# A minibinder at the edge of a YezG family protein

A phenylalanine, flanked by aspartates, sits on a helix of the target, an immunity protein of the YezG family from Oceanospirillales. Nearby lie the edge of a β-sheet and a helix close to the end of the chain. This surface was paired with a 77-residue minibinder. The structures and effects on binding described here were all computed, not measured.

Target sequence: MDKTIDEVYASIGQQIAGAIKDYWSEAWLFVEFFEDAANFKGEYDSDSERKHYEVPDDVFDDFDVLYEITTEGGSNRWNRAKFTLYPDGKFNIDFQWDQALADEIAANS

Starting binder: MPSEDFDYPKFFLRLPDGEPVIFTLEPDDDSGEVYVFYRDRDGELEIVMDREEVARILKLDILRAFRELLRRIREAR

Backbone model:
């Protein structure tokens, strides 16, 4: 059985939470995703200090699946995402099409 | 503490044949160097780069940054 979108989100959240070894109040995953390339940056707040965590390799596999699900059947492309996670397991994800990023990549290709 | 200018980005690229490659960057604050770990289907390679050089590459867009890192890997082989 293929993963559902809810299972993909849960996998991403579990990997983020598992990667942070401090006490934390809010965590983020910033994603640039363009064609076959991705860049991941992980950040979290701990006692009002912004810190970085090392993004697990398997997060890319989850985002590969997520992209297929979220773009299926339409022209709802995105090249940026922000996944926000709270310690109680609640999360939010924002997708964005950044035209300036797309133009810069095209101009320099 | 200089933390804002330098992250631990993880780059993932799919080659034309569908094979993934991964770059993982690990800075060494004591030496001013960055360990660049490259992994593909055939194995792993590590190179060492200056922090300033890595910072310059990371200011490029995602595809140009990949091309620069791949070039450095090919030179090391």
């Amino acid at each position: 059985m293929d993963k559902t979108i809810d299972e993909v989100y849960a996998s991403i959240g579990q990997q983020i939470a598992g990667a942070i070894k401090d006490y934390w109040s809010e965590a983020w995953l910033f994603v640039e995703f363009f064609e076959d390339a991705a860049n991941f940056k992980g950040e979290y707040d701990s006692d009002s200090e912004r810190k970085h965590y090392e993004v697990p390799d398997d997060v890319f596999d989850d985002f590969d699946v997520l992209y297929e699900i979220t773009t299926e059947g339409g022209s709802n492309r995105w090249n940026r995402a922000k996944f926000t996670l709270y310690p109680d397991g609640k999360f939010n994800i924002d997708f964005q099409w950044d035209q300036a990023l797309a133009d810069e990549i095209a101009a320099n290709s | 503490m200089p933390s804002e200018d330098f992250d631990y980005p993880k780059f993932f690229l799919r080659l034309p044949d569908g094979e993934p490659v991964i770059f993982t960057l690990e800075p060494d604050d004591d030496s001013g160097e960055v360990y660049v770990f490259y992994r593909d289907r055939d194995g792993e390679l590590e190179i060492v780069m200056d922090r300033e050089e890595v910072a310059r590459i990371l200011k490029l867009d995602i595809l140009r940054a990949f091309r620069e890192l791949l070039r450095r890997i090919r030179e090391a082989r």

The starting design had no reliable predicted position on the target. Each round applied one or more swaps to the current lead and compared the variant with it.

## Round 1: K10M

The complex with the K10M variant was predicted to be less tight than the starting one. This swap replaced a charge on the binder's first strand with a nonpolar chain. Neither design docked convincingly, so contacts could not explain the difference. The starting design stayed.

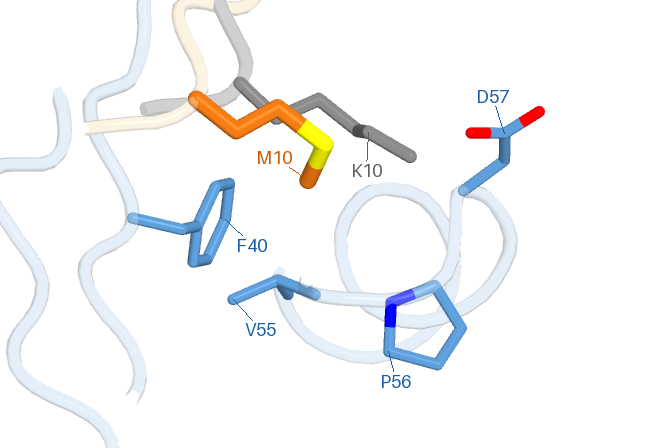
K10M beside target F40, V55, P56 and D57, with the old side chain gray, the new one orange and target residues blue. Throughout, dashed lines are the polar contacts of just the one model drawn; the text follows the consensus of the predictions, so the two can differ.

## Round 2: F66H

Introducing F66H gave a large improvement in predicted binding. The binder now had a defined position, with H66, on its second helix, resting against target A37 and hydrogen bonding to the backbone of A38. Histidine offers ring nitrogens that phenylalanine lacks, which probably suited the exposed backbone at this sheet edge. The variant became the current lead.

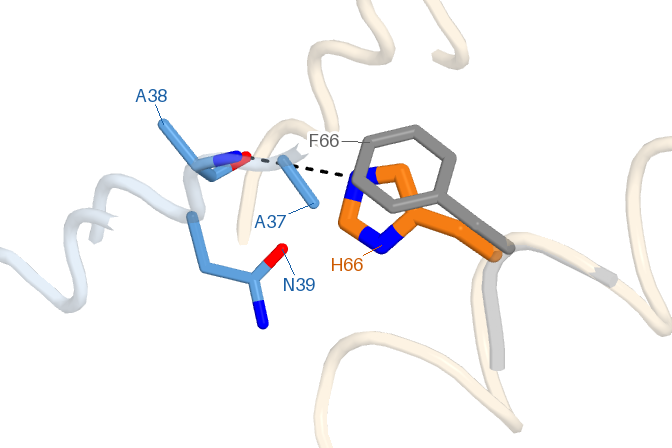
F66H with target A37, A38 and N39.

## Round 3: F12A+I62V

With F12A+I62V, predicted affinity improved. On the first strand, alanine kept the backbone hydrogen bond to target A38 and the contact with F60, but gave up F40 and D57. On the second helix, valine left target E32, F34 and A37 to N39, kept I105 and made a backbone hydrogen bond to E104.

Meanwhile, binder Y8 gained target F30, E32 and N39. Smaller side chains may have let the binder settle differently, though neither swap could be credited alone. Both were kept.

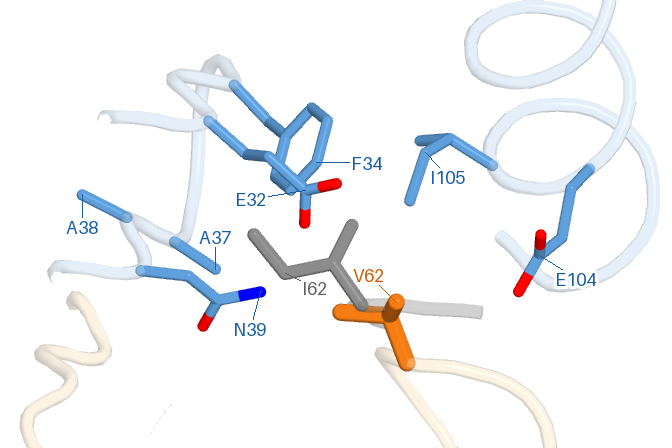
I62V with target E32, F34, A37, A38, N39, E104 and I105.

## Round 4: Y8G

When Y8G was applied, the modelled association weakened sharply. From a binder loop, the tyrosine had lain against target F30, E32 and N39 to K41, and had hydrogen bonded to R80. Glycine supplied neither ring nor hydroxyl, and the variant had no dependable placement. Y8, apparently an anchor, stayed.

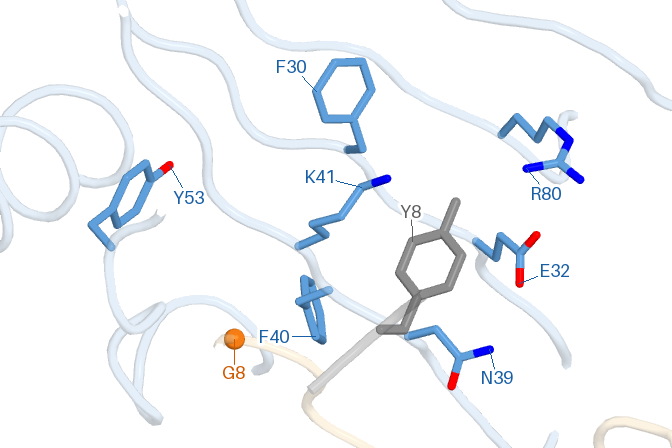
Y8G, laid onto the earlier design's pose, with target F30, E32, N39, F40, K41, Y53 and R80.

## Round 5: A12L+R39L+L63A

A12L+R39L+L63A made predicted binding much weaker, and no clear docking remained. The swaps added bulk beside target F60, removed a salt bridge from the binder's third strand to target D57, and shortened a helix side chain that had touched target I105. Any of these might have mattered, and all were dropped.

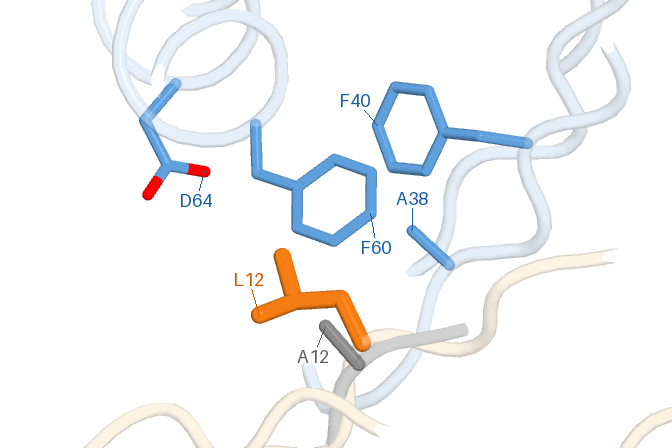
A12L with target A38, F40, F60 and D64.

## Round 6: R67M

The R67M variant was predicted to form a far looser complex than the current lead. R67, on the binder's second helix, had hydrogen bonded to the backbone of target N108. Methionine lacks arginine's donors and charge, and either loss could help explain why the variant no longer docked reliably. Arginine was retained.

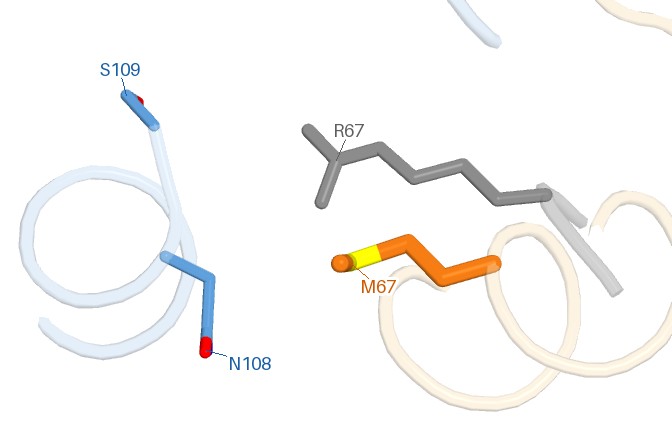
R67M with target N108 and S109.

## Round 7: I22Q

Introducing I22Q brought a steep decline in predicted binding. On the second strand, isoleucine had pressed against target D57 and F60. Glutamine stayed on D57 and hydrogen bonded to its backbone but lost F60, while binder K10 lost its salt bridge to target E54. The new polar bond seemed a poor trade for nonpolar cover over the ring, and I22 stayed.

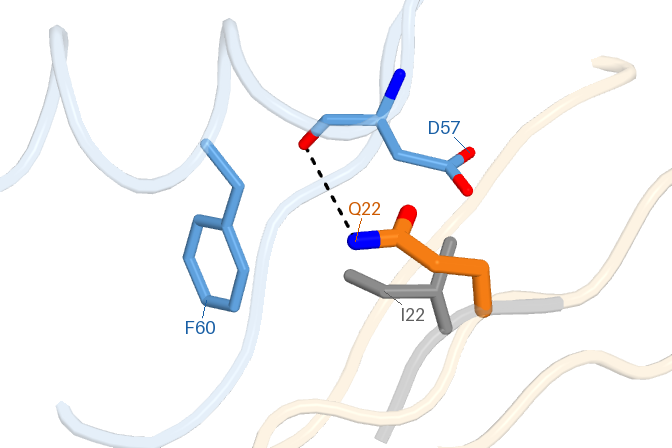
I22Q with target D57 and F60.

## Round 8: R14F

With R14F, predicted affinity fell heavily. Both first-strand residues touched target D36 and F60 and paired with the D36 backbone. Phenylalanine also reached target F33, A37 and A38, but could not keep arginine's salt bridge to D64. Beside this acidic helix, charge appeared to be worth more than wider packing. The swap was discarded.

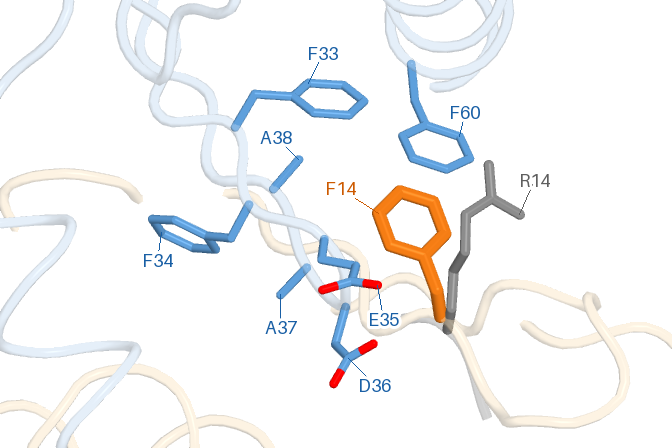
R14F with target F33, F34, E35, D36, A37, A38 and F60.

## Round 9: V62P

When V62P was applied, the modelled association strengthened. Valine had touched target I105 and made a backbone hydrogen bond to E104. Proline gave up that bond but nestled among target F34, L101, E104 and I105. Proline is often comfortable at the start of a helix, as here, and its ring probably fitted this largely nonpolar patch.

Salt bridges also appeared from binder D7 to target K41 and from binder R14 to target D61. The variant became the current lead.

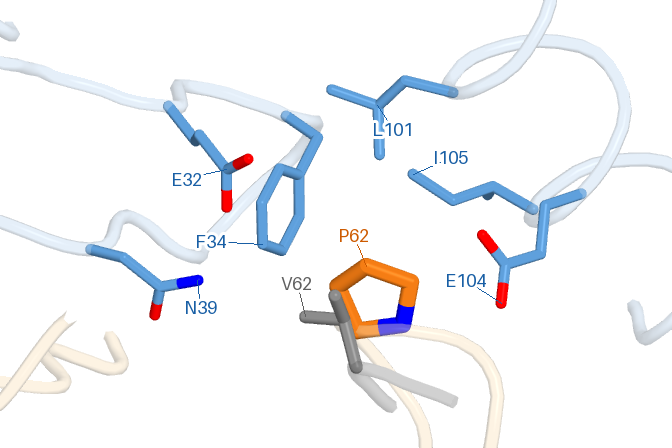
V62P with target E32, F34, N39, L101, E104 and I105.

## Round 10: F11L+A12M+P20I

F11L+A12M+P20I made predicted binding weaker. On the binder's strands, L11 still touched target N39 and I20 still touched F60, while M12 extended beyond alanine's contacts to target F40 and D57. Binder Y8 lost target F30 and E32, and the bridge from binder D7 to target K41 disappeared. This roughly reversed the shift of round 3, hinting that bulk at position 12 displaced the loop, though the swap was not isolated. None was kept.

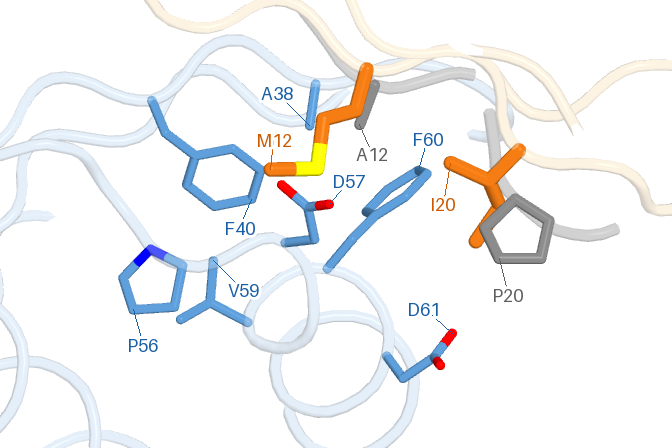
A12M and P20I with target A38, F40, P56, D57, V59, F60 and D61.

## Round 11: D5Q

The D5Q variant was predicted to hold the target less tightly than the current lead. The loop aspartate had no lasting partner, and glutamine only grazed target H52. Nearby, binder D7 lost its salt bridge to target K41, so the cost may have been indirect. D5 stayed.

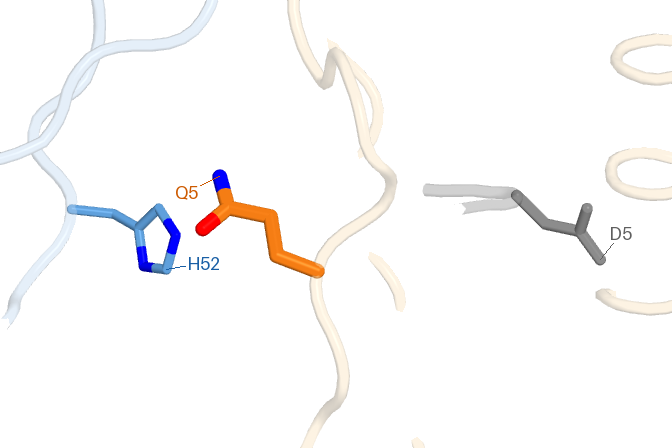
D5Q near target H52, with the old binder laid onto the new pose.

## Round 12: Y8G

Introducing Y8G into the lead that now carried P62 caused a large drop in predicted binding. The tyrosine had covered target F30 to E32 and N39 to K41, this time without the bond to R80. Its removal again left the docking uncertain, suggesting that the ring's packing mattered in itself. The swap was rejected.

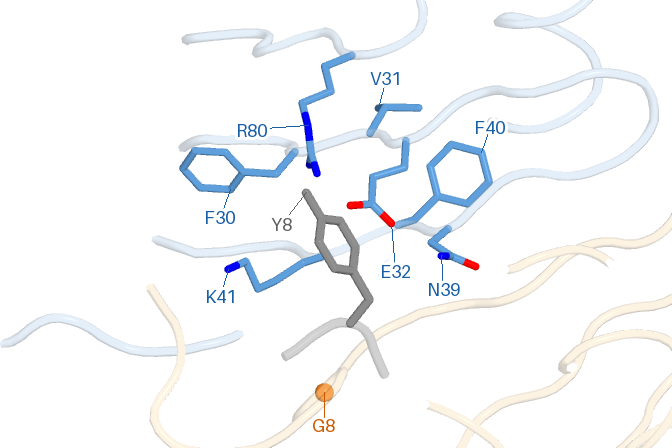
Y8G, laid onto the earlier design's pose, with target F30, V31, E32, N39, F40, K41 and R80.

## Round 13: F11L

With F11L alone, predicted affinity rose. The first-strand phenylalanine had leaned on target N39, whereas leucine merely brushed A38 and N39. Binder L63 gained target E35, and binder K10 lost target V55. These contacts did not clearly explain the gain, but the result made A12M or P20I the likelier liability in round 10. L11 was carried forward.

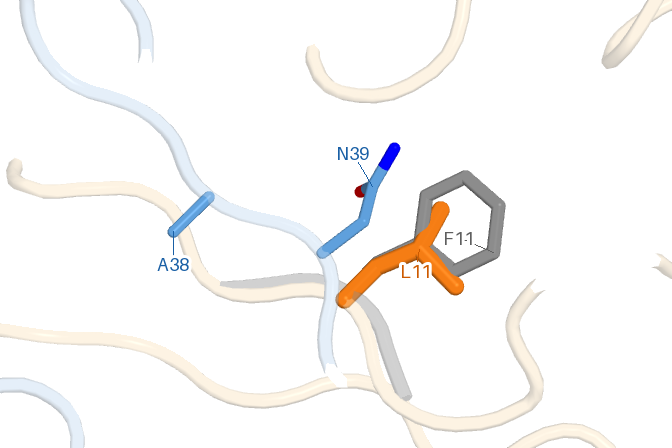
F11L with target A38 and N39.

## Round 14: P9V

When P9V was applied, the modelled association weakened greatly. The loop proline had rested on target K41, while valine only skimmed F40 and K41. Neighbouring binder Y8 left target F30, E32 and N39 and picked up H52. Proline's rigid backbone had probably been aiming the tyrosine at the sheet, and it was retained.

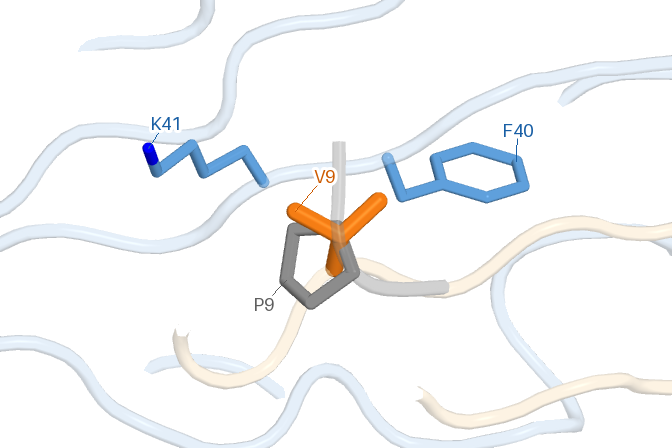
P9V with target F40 and K41.

## Round 15: K10M+E26R+D61E

K10M+E26R+D61E made predicted binding stronger. M10 kept lysine's backbone pairing and packing with target F40 and lay against V55, but gave up salt bridges to E54 and D57 and a hydrogen bond to the V55 backbone. On the second strand, E26R turned a like-charge encounter with target E54 into a salt bridge. Binder E61, in a loop, touched target E104 and N108 as the aspartate had.

The charge reversal was a plausible source of the gain, but no swap was isolated on this lead. K10M had fared worse alone in round 1, though in a design without a settled position. All three were kept.

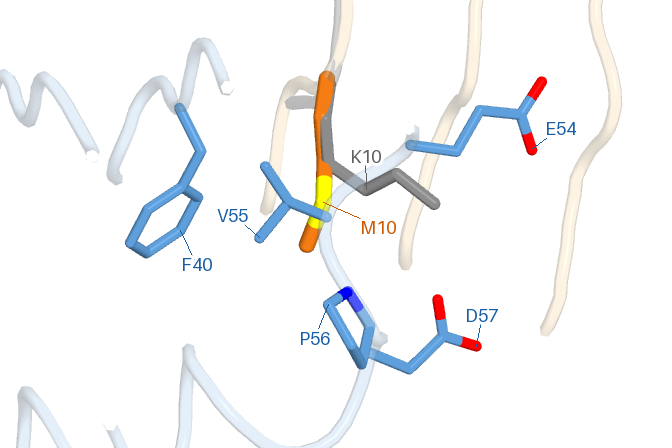
K10M with target F40, E54, V55, P56 and D57.

## Round 16: Y8G

On this lead, the Y8G variant was predicted to bind far less tightly. Glycine made only glancing contact with target F40, H52, Y53 and V55, in place of tyrosine's broad hold on the sheet and its bond to R80. Binder P9 also lost target K41, as though the loop had slipped. Y8 stayed.

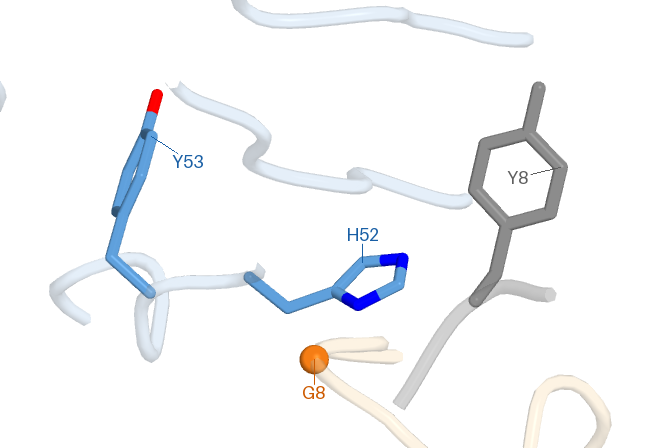
Y8G with target H52 and Y53, the old binder laid onto the new pose.

## Round 17: F37H

Introducing F37H produced essentially no shift in predicted binding. Neither ring, on the binder's third strand, had a persistent target contact, which probably explained the tolerance. Binder R39 regained packing against target D57 without evident benefit, and the current lead stood.

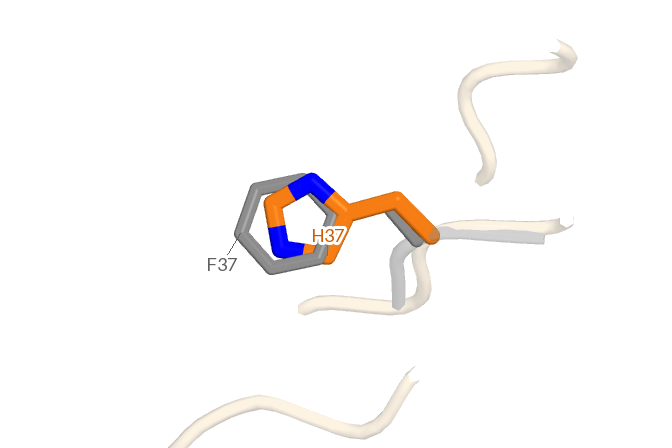
F37H, with no target residue close enough to be drawn.

## Round 18: Y8G+P20V+R67L

With Y8G+P20V+R67L, predicted affinity dropped sharply, and the binder could not be placed with confidence. The swaps removed the tyrosine from the target's sheet, changed a residue resting on target F60, and replaced an arginine that by now only grazed target N108. Y8G had been very costly alone, so little could be concluded about the other two. All were discarded.

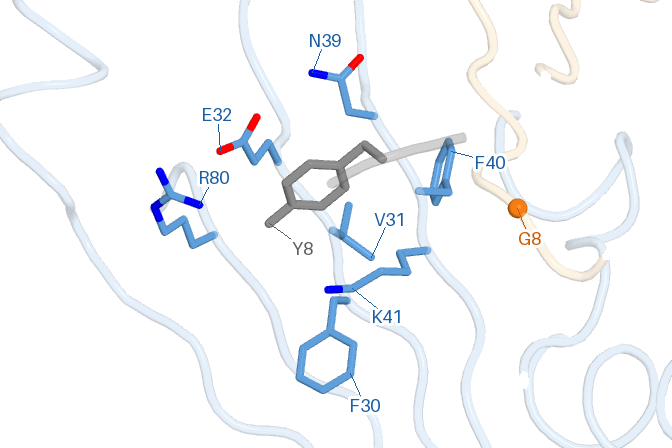
Y8G, laid onto the earlier design's pose, with target F30, V31, E32, N39, F40, K41 and R80.

## What this target wants from a binder

The best design was that of round 15, carrying K10M, F11L, F12A, E26R, D61E, I62P and F66H. It had a confidently modelled interface and was predicted to bind far better than the start.

Final binder: MPSEDFDYPMLALRLPDGEPVIFTLRPDDDSGEVYVFYRDRDGELEIVMDREEVARILKLEPLRAHRELLRRIREAR

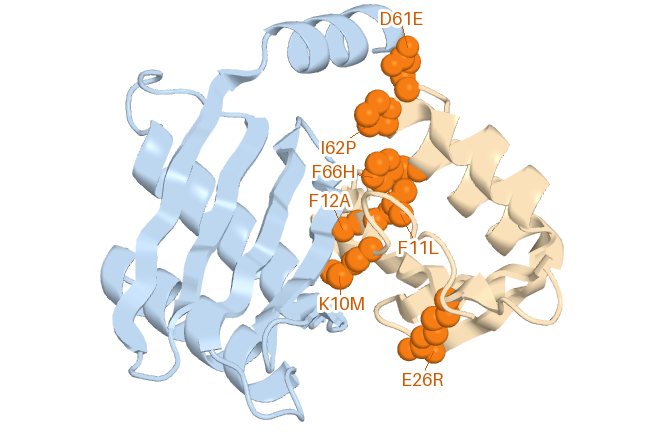
The whole final complex, with the target pale blue, the binder pale orange and side chains that differ from the start as orange spheres.

The predictions favored a binder strand running along the target's sheet edge, with the backbones of binder residues 10, 12 and 14 bonded to target F40, A38 and D36. Ahead of that strand, they favored tyrosine at binder position 8, spread over the sheet and reaching target R80, with proline at 9 beside it. From the second helix, histidine at 66 met the sheet edge with hydrogen bonds, while proline at 62 and leucine at 63 covered target F34 and I105.

Around target F60, the preferred arrangement was nonpolar cover from binder A12, P20 and I22, bordered by positive charge. Binder R14 paired with target D61 and D64, binder R39 with target D57, and binder R26 with target E54. Of these arginines, only R14 was tested alone. Leucine was favored over phenylalanine at binder position 11, and position 37 tolerated histidine.

The predictions argued against stripping the binder's tyrosine, loosening the proline next to it, putting glutamine at 5 or 22, or trading away the arginines at 14 and 67. More tentatively, they disfavored bulk at 12. Larger side chains at 12 and 14 touched more of the target, yet the designs carrying them were expected to bind less well.